Refining a minibinder against competence protein J

The target is competence protein J (ComJ) from Nitrobacteraceae, and the sequence used here may be a single domain of it.

Target sequence: MSITCPCELIGRDLLIEVDFANHCYTEKFVEGVHTIEQILLTEAEDRHRVFCPVRYGLSKQLPDLIKELPKCRVHQTSQSRNYVFVVPLKLQGKPYEIYFMLQRSAGGTAFDLRLTVESAYIDDDGSNVRRRPNKIRFVVLAHKVLTNQPVKFAPR

Starting binder sequence: QKSKSSFDYDLSILPKFLKNATKNLFKILSKMIKKGASSKEIKKFFLKYFLFLKKIIFQLLSFFFQ

The predicted pose of the binder on its target:
């Protein structure tokens, strides 16, 4: 999957490759709730992952939502190079939070940037968004990543 | 009703899902062999794991399986 993002500062559209990580459709293994045959994969430090029908069902919207990113603002997280796209879903009135990374593409590809959707889920209390949300327009973020500039932190 | 975008999403994640599930299956089987599990125990686990994979694959490919 790919999207295009206008970049006025360089006078052309950026071509962005999109990838979806397993946390979009998996959840943490919980002893006593899950059984060993339900484990799909194991991450570092023996973090086992199990298929999550709820996360999977929500994640089917991700392609359409990601196509809208170039028109939107995104929030910074406390972690460097991690961002969250918050979508107000009508169901249950809770925000759908899409955590992503944005990186320069490897040489020898047609893509300018690579966007990895790391996880997506409904945040029950919305605490990450309600803290000190630093917002940046996605088009500005894409330009800063492309040109290897620091993403501006909004100090007080 | 399943959209074209939703179907393309399922097809994009399926290869990664299968790769990860296969790696995990062999890892568990290898551990069972090292602990001296019988061929009967290994076969039973393989069938249980395969049944779980089958259910998830049908969910991902529900467009193909009416």
């Amino acid at each position: 999957m790919s999207i295009t993002c206008p970049c006025e500062l360089i006078g052309r559209d950026l071509l962005i490759e999109v990838d979806f990580a397993n946390h979009c459709y998996t959840e943490k293994f919980v002893e006593g709730v899950h059984t060993i045959e339900q484990i799909l994969l194991t991450e570092a430090e023996d973090r086992h992952r199990v298929f999550c029908p709820v996360r999977y069902g929500l994640s089917k919207q991700l392609p359409d939502l990601i196509k809208e990113l170039p028109k939107c603002r995104v929030h910074q997280t406390s972690q460097s190079r991690n961002y969250v796209f918050v979508v107000p879903l009508k169901l249950q009135g809770k925000p759908y939070e899409i955590y992503f990374m944005l990186q320069r593409s490897a040489g020898g590809t047609a893509f300018d940037l690579r966007l990895t959707v790391e996880s997506a889920y409904i945040d029950d209390d919305g605490s990450n968004v309600r803290r000190r949300p630093n917002k940046i327009r996605f088009v500005v973020l894409a330009h800063k990543v492309l040109t290897n500039q620091p993403v501006k932190f909004a100090p007080r | 009703q399943k959209s074209k975008s939703s179907f393309d999403y399922d097809l994009s994640i399926l290869p990664k899902f299968l790769k990860n599930a296969t790696k995990n299956l062999f890892k568990i089987l290898s551990k069972m062999i090292k602990k001296g599990a019988s061929s009967k125990e290994i076969k039973k686990f393989f069938l249980k794991y395969f049944l779980f994979l089958k259910k998830i694959i049908f969910q991902l490919l529900s467009f193909f399986f009416q």

The site on ComJ combines helices, strands and a loop. It offers aromatic side chains in Phe20, Tyr25, Phe51 and Tyr56, and aliphatic ones in Ile36, Ile39, Leu40 and Leu41. Its charged residues include Asp19, Glu37, Lys60 and Asp64. The binder, 66 residues long, meets this surface with two helices.

Each round alters the best design so far, and a replacement is carried forward only if the variant comes out ahead. All structures and binding effects described here come from computation, not experiment.

Round 1 puts histidine in place of Phe52, in the binder's second helix. The likely effect, as computed, is stronger binding. Phenylalanine lies against the target's Glu37 and Gln38, while histidine rests on Gln38 alone. Both target residues are polar, so a smaller, polar ring may suit this spot better than a purely hydrophobic one. His52 is carried forward.

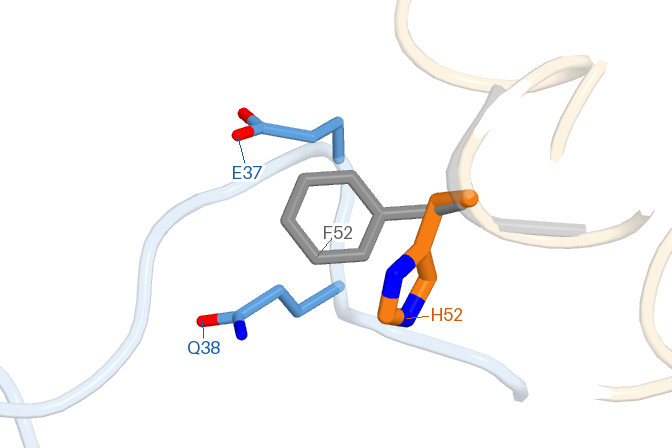
Histidine in place of Phe52 beside the target's Glu37 and Gln38, with the old side chain gray, the new one orange and target residues blue. Each close-up shows one of several predicted models, with close polar atoms joined by dashes; the discussion ignores those that don't recur across predictions.

In round 2, the binder bearing aspartate in place of Asn20, in the first helix, is predicted to perform like the best design so far. The two side chains have nearly the same shape, and each leans on the target's Leu41, which offers no partner for a charge. Asn20 stays.

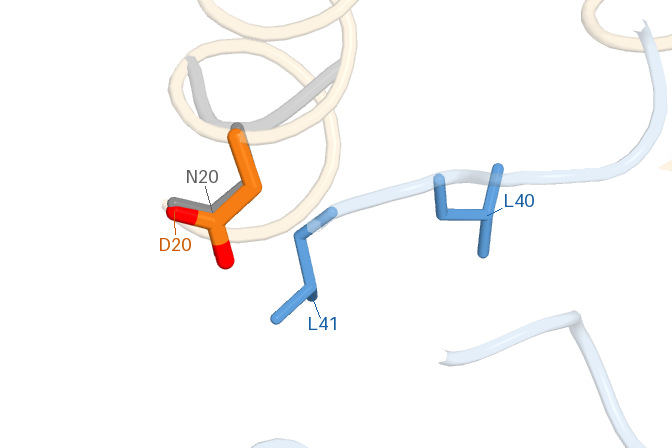
Aspartate in place of Asn20, with the target's Leu40 and Leu41.

In round 3, aspartate in place of Leu53, in the second helix, leaves the binder's predicted hold on the target far looser. Leucine only grazes the target's Leu40, yet the aspartate variant cannot be placed on the target with confidence. So slight a contact does not explain the loss. Leucine may support the binder's own fold, or a charge may be costly to bury here. Leu53 is retained.

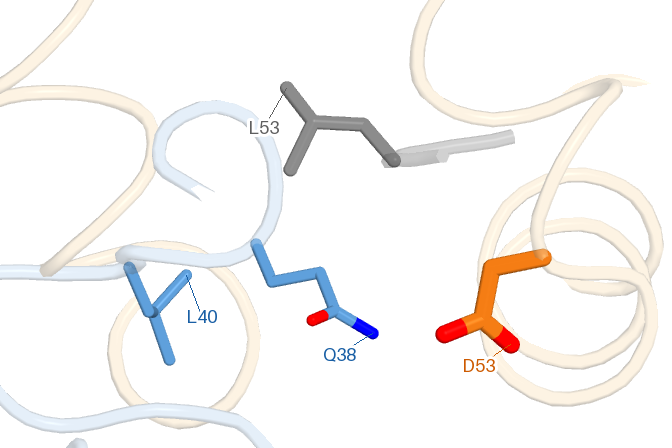
Aspartate in place of Leu53, laid onto the earlier design's pose, with the target's Gln38 and Leu40.

Round 4 turns to arginine in place of Tyr9, in the first helix, and predicted binding suffers badly. Tyrosine nestles among the target's Phe20, Ser59, Lys60 and Pro63 and forms a hydrogen bond with Ser59. With arginine, no reliable arrangement of the complex emerges. A flexible, positive side chain is probably a poor substitute for the ring, especially next to a lysine. Tyr9 stays.

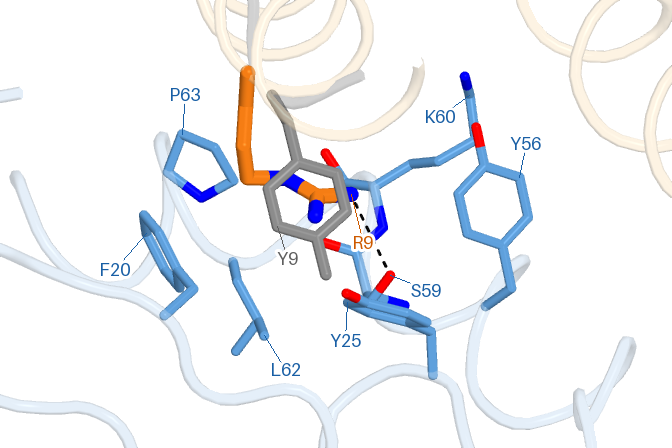
Arginine in place of Tyr9, with target residues including Phe20, Ser59, Lys60 and Pro63.

Round 5 tries tyrosine in place of Ser6, in the first helix, and modeled engagement of the target persists essentially unchanged. Either residue touches the target's Lys60. The larger ring finds no further partner, which may be why its bulk brings no benefit. Ser6 is kept.

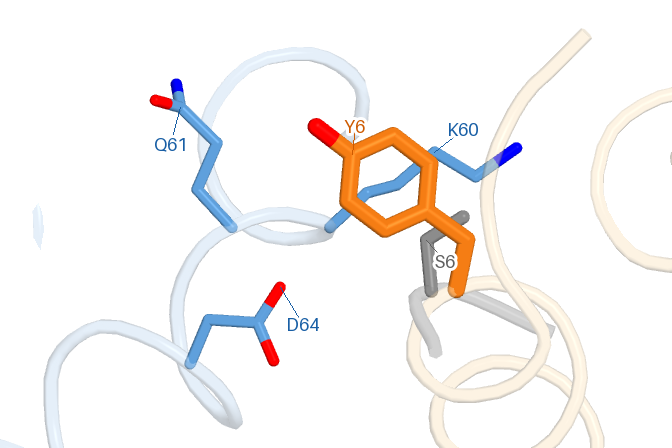
Tyrosine in place of Ser6, with the target's Lys60, Gln61 and Asp64.

In round 6, the modeling suggests that arginine in place of Ile13, in the first helix, greatly loosens binding. Isoleucine sits against the rings of the target's Tyr25 and Tyr56, whereas the arginine variant has no dependable bound position. This aromatic patch seems to call for a compact hydrophobic partner rather than a long, charged one. Ile13 remains.

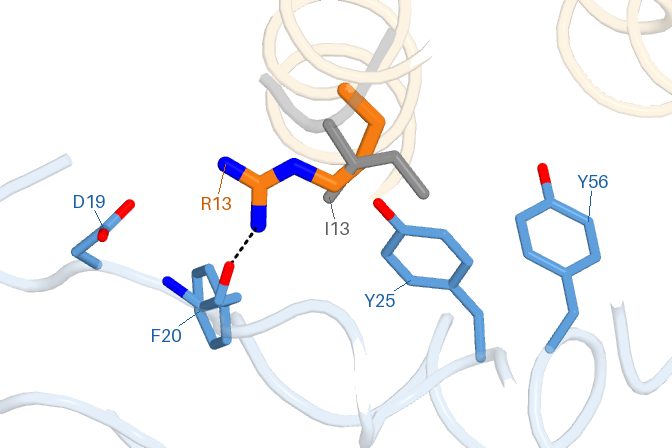
Arginine in place of Ile13, with the target's Asp19, Phe20, Tyr25 and Tyr56.

Round 7 puts phenylalanine in place of Asp10, in the first helix. The expected effect is that binding gets neither stronger nor weaker. Aspartate touches the target's Tyr56 and hydrogen bonds to it, while phenylalanine makes no lasting contact. Elsewhere, the binder's Tyr9, His52 and Leu60 gain contacts with the target's Tyr56, Glu37 and Phe51, respectively, perhaps offsetting the loss. Asp10 stays.

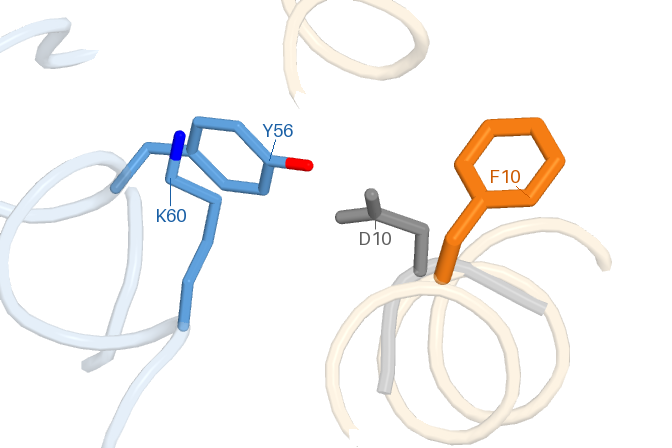
Phenylalanine in place of Asp10, with the target's Tyr56 and Lys60.

In round 8, the binder bearing valine in place of both Ala21, in the first helix, and Leu60, in the second, is predicted to match the best design so far. Position 21 still only brushes the target's Leu40, and position 60 still meets its Tyr56. The binder's Ile13, Gln59 and Phe63 pick up the target's Phe20, Pro53 and Gly57, respectively. Meanwhile, its Asp10 and Ile13 stop packing against Tyr56, and its Tyr49 loses a hydrogen bond to the backbone of the target's Ile39. The gains and losses may cancel, and neither valine is kept.

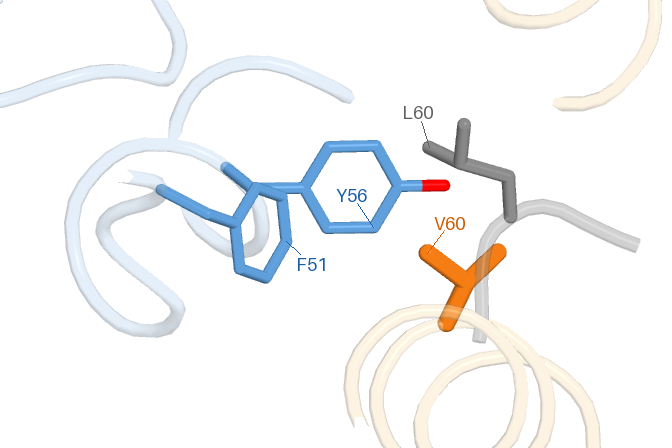
Valine in place of Leu60, with the target's Phe51 and Tyr56.

In round 9, leucine in place of Tyr9 leaves the computed hold on the target much looser. Leucine still reaches the target's Phe20, Ser59, Lys60 and Pro63, but it cannot hydrogen bond to Ser59, and the binder's Ile13 slips off the target's Tyr56. Taken with the arginine result, this suggests that neither hydrophobicity nor polarity is enough alone: the position seems to favor tyrosine's combination of flat ring and hydroxyl. Tyr9 is retained.

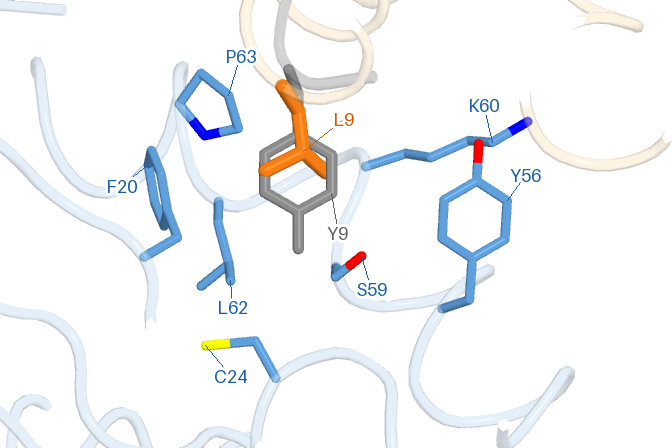
Leucine in place of Tyr9, with target residues including Phe20, Tyr56, Ser59, Lys60 and Pro63.

Round 10 pairs glycine in place of Asn24, in the first helix, with glutamate in place of Lys48, in the second, and predicted binding suffers severely. Asparagine hydrogen bonds to the backbone of the target's Ile39 and lies against Leu40 and Leu41, while glycine, which also tends to destabilize helices, scarcely reaches Leu40. Position 48 still touches the target's Glu37, but now sets one negative charge beside another.

The binder's Lys27 and Ile28 gain contacts with the target's Thr42 and Ile39, but its Ser6 parts from the target's Lys60 and its Tyr49 loses the bond to Ile39. Either replacement, or both, could be responsible, and both are dropped.

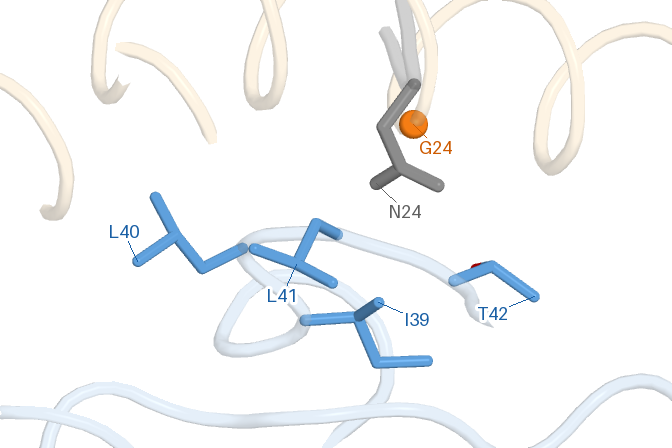
Glycine in place of Asn24, with the target's Ile39, Leu40, Leu41 and Thr42.

Round 11 tries isoleucine in place of Leu60, and modeled engagement holds about steady. Both isomers rest on the target's Tyr56, although the binder's Asp10 no longer packs against that ring. Together with the earlier valine, this suggests that several branched hydrophobic side chains can serve here. Leu60 stays.

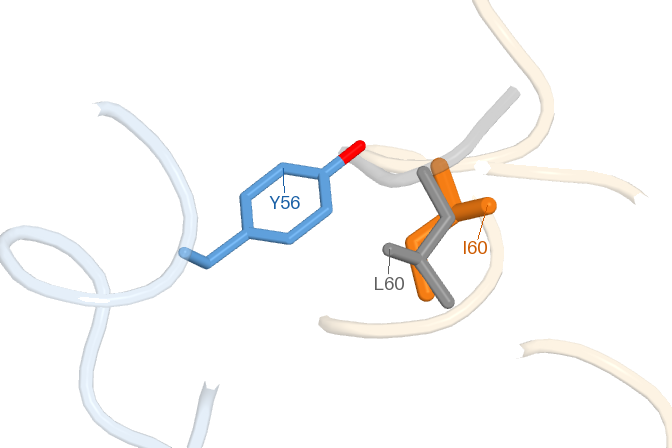
Isoleucine in place of Leu60, with the target's Tyr56.

Round 12 combines methionine in place of Asn24 with aspartate in place of Phe63, in the second helix. The modeled complex suggests that the pair tightens binding. Methionine gives up the backbone hydrogen bond but lies along the target's Ile39, Leu40 and Leu41, a natural match for a flexible hydrophobic chain. Where phenylalanine has no consistent partner, Asp63 forms a salt bridge with the target's Lys60. The binder's Ile28 also gains contact with the target's Ile36. Neither replacement is tested alone, so the credit cannot be divided. Both are carried forward.

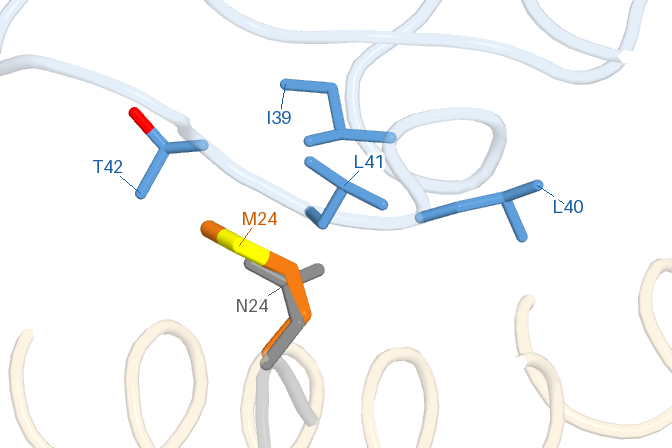
Methionine in place of Asn24, with the target's Ile39, Leu40, Leu41 and Thr42.

Round 13 returns to aspartate in place of Asn20, now alongside Met24 and Asp63, and this binder is expected to perform like the best design so far. The contact with the target's Leu41 persists, while the binder's Ser6 loses touch with the target's Lys60. Again the charge seems to add nothing, and Asn20 stays.

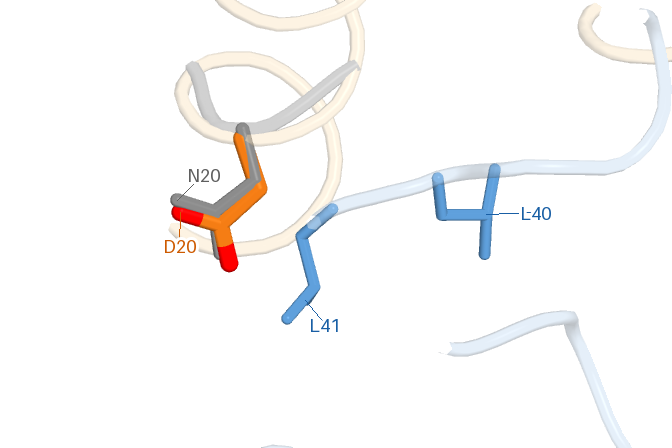
Aspartate in place of Asn20, beside the target's Leu40 and Leu41.

In round 14, arginine in place of Lys16, in the first helix, leaves the predicted hold about as it was. Both residues hydrogen bond to the backbone of the target's Phe20. Arginine adds a salt bridge to the target's Asp19, while the binder's Ser6 again loses its contact. Lysine makes that same bridge in the starting design, so arginine may offer little that is new. Lys16 is kept.

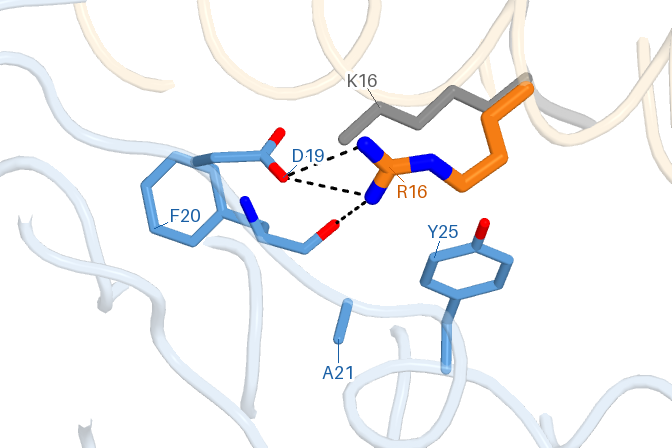
Arginine in place of Lys16, with the target's Asp19, Phe20, Ala21 and Tyr25.

Round 15 takes up glutamate in place of Lys40, in the second helix, and computed binding is essentially unaffected. Neither side chain keeps in touch with the target, which probably explains why reversing the charge matters so little. Lys40 remains.

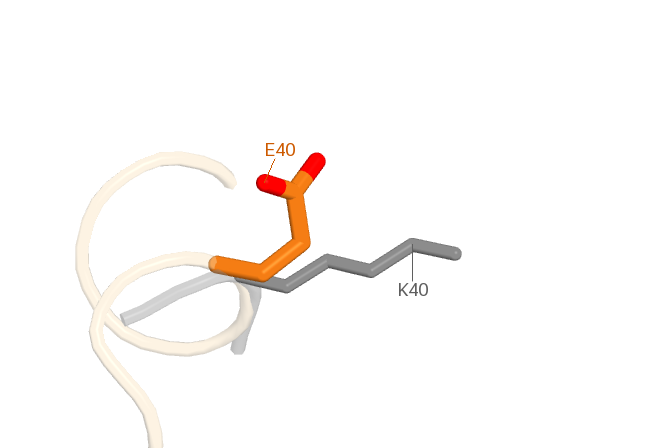
Glutamate in place of the binder's Lys40, with no target residue near enough to be drawn.

Round 16 tries lysine in place of Phe45, in the second helix, and predicted engagement wanes. Phenylalanine covers the target's Ile36 and Glu37. Lysine keeps Glu37 and even forms a salt bridge with it, but lets go of Ile36. The binder's Ile28 also loses Ile36, and its Ser6 loses the target's Lys60. The new charge pair apparently does not repay the lost hydrophobic packing. Phe45 stays.

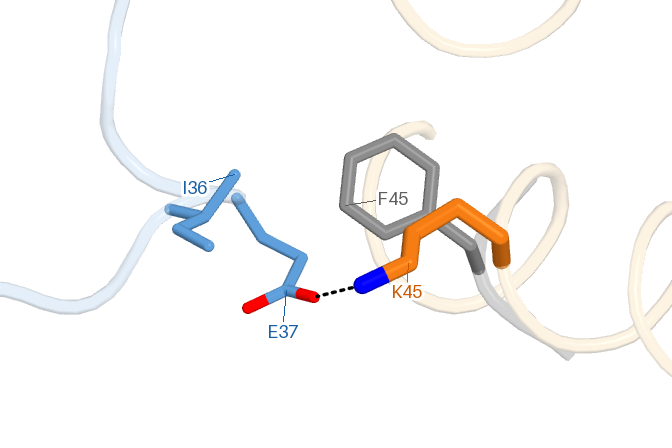
Lysine in place of Phe45, with the target's Ile36 and Glu37.

In round 17, the modeled complex suggests that valine in place of Phe17, in the first helix, tightens binding. Phenylalanine meets only the target's Leu40, whereas valine touches both Leu40 and Tyr25. The smaller side chain may let the helix settle more snugly, even though the binder's Ser6 gives up its contact. Val17 is carried forward.

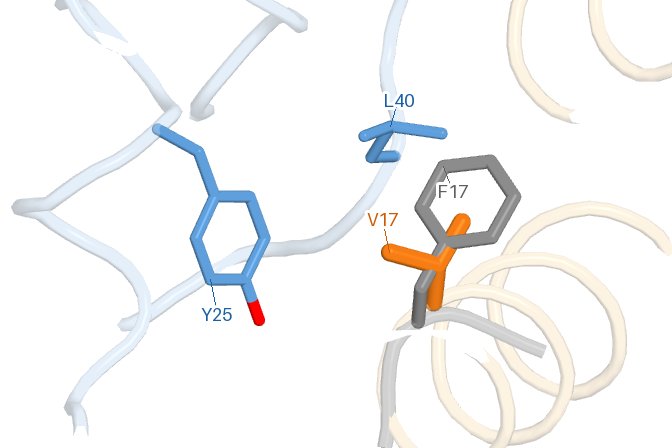
Valine in place of Phe17, with the target's Tyr25 and Leu40.

The best design overall carries Val17, Met24, His52 and Asp63. It is predicted to bind far better than the starting design, and its interface is modeled with confidence.

Final binder sequence: QKSKSSFDYDLSILPKVLKNATKMLFKILSKMIKKGASSKEIKKFFLKYFLHLKKIIFQLLSDFFQ

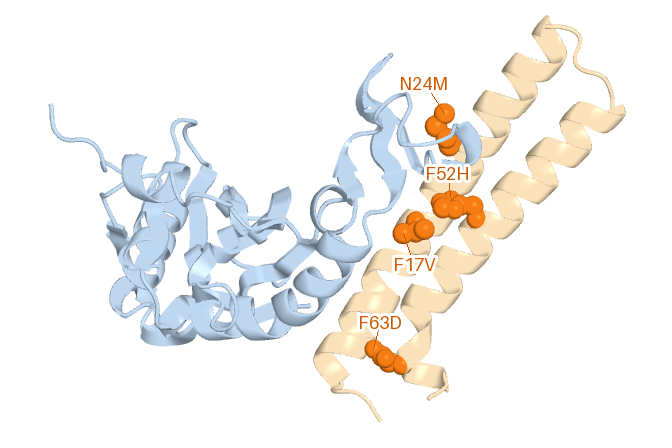
The whole final complex, with the target pale blue, the binder pale orange and the side chains that differ from the start as orange spheres.

Against ComJ, the predictions favor well-fitted hydrophobic contacts supported by polar ones. On the binder's first helix, they favor tyrosine at position 9, hydrogen bonded to the target's Ser59, and compact hydrophobic residues at 13 and 17 for the target's Tyr25, Tyr56 and Leu40. On the second, they favor phenylalanine at 45 over the target's Ile36, histidine at 52 beside its Gln38, and keeping leucine at 53. Methionine at 24, along the target's Ile39 to Thr42, and aspartate at 63, facing its Lys60, are favored as a pair.

Binder positions 6, 10, 16, 20, 21, 40 and 60 tolerate the replacements tried without clear gain. The predictions argue against putting charges at 9, 13, 45 or 53, against trading Tyr9 for leucine, and against combining glycine at 24 with an acid at 48, next to the target's Glu37.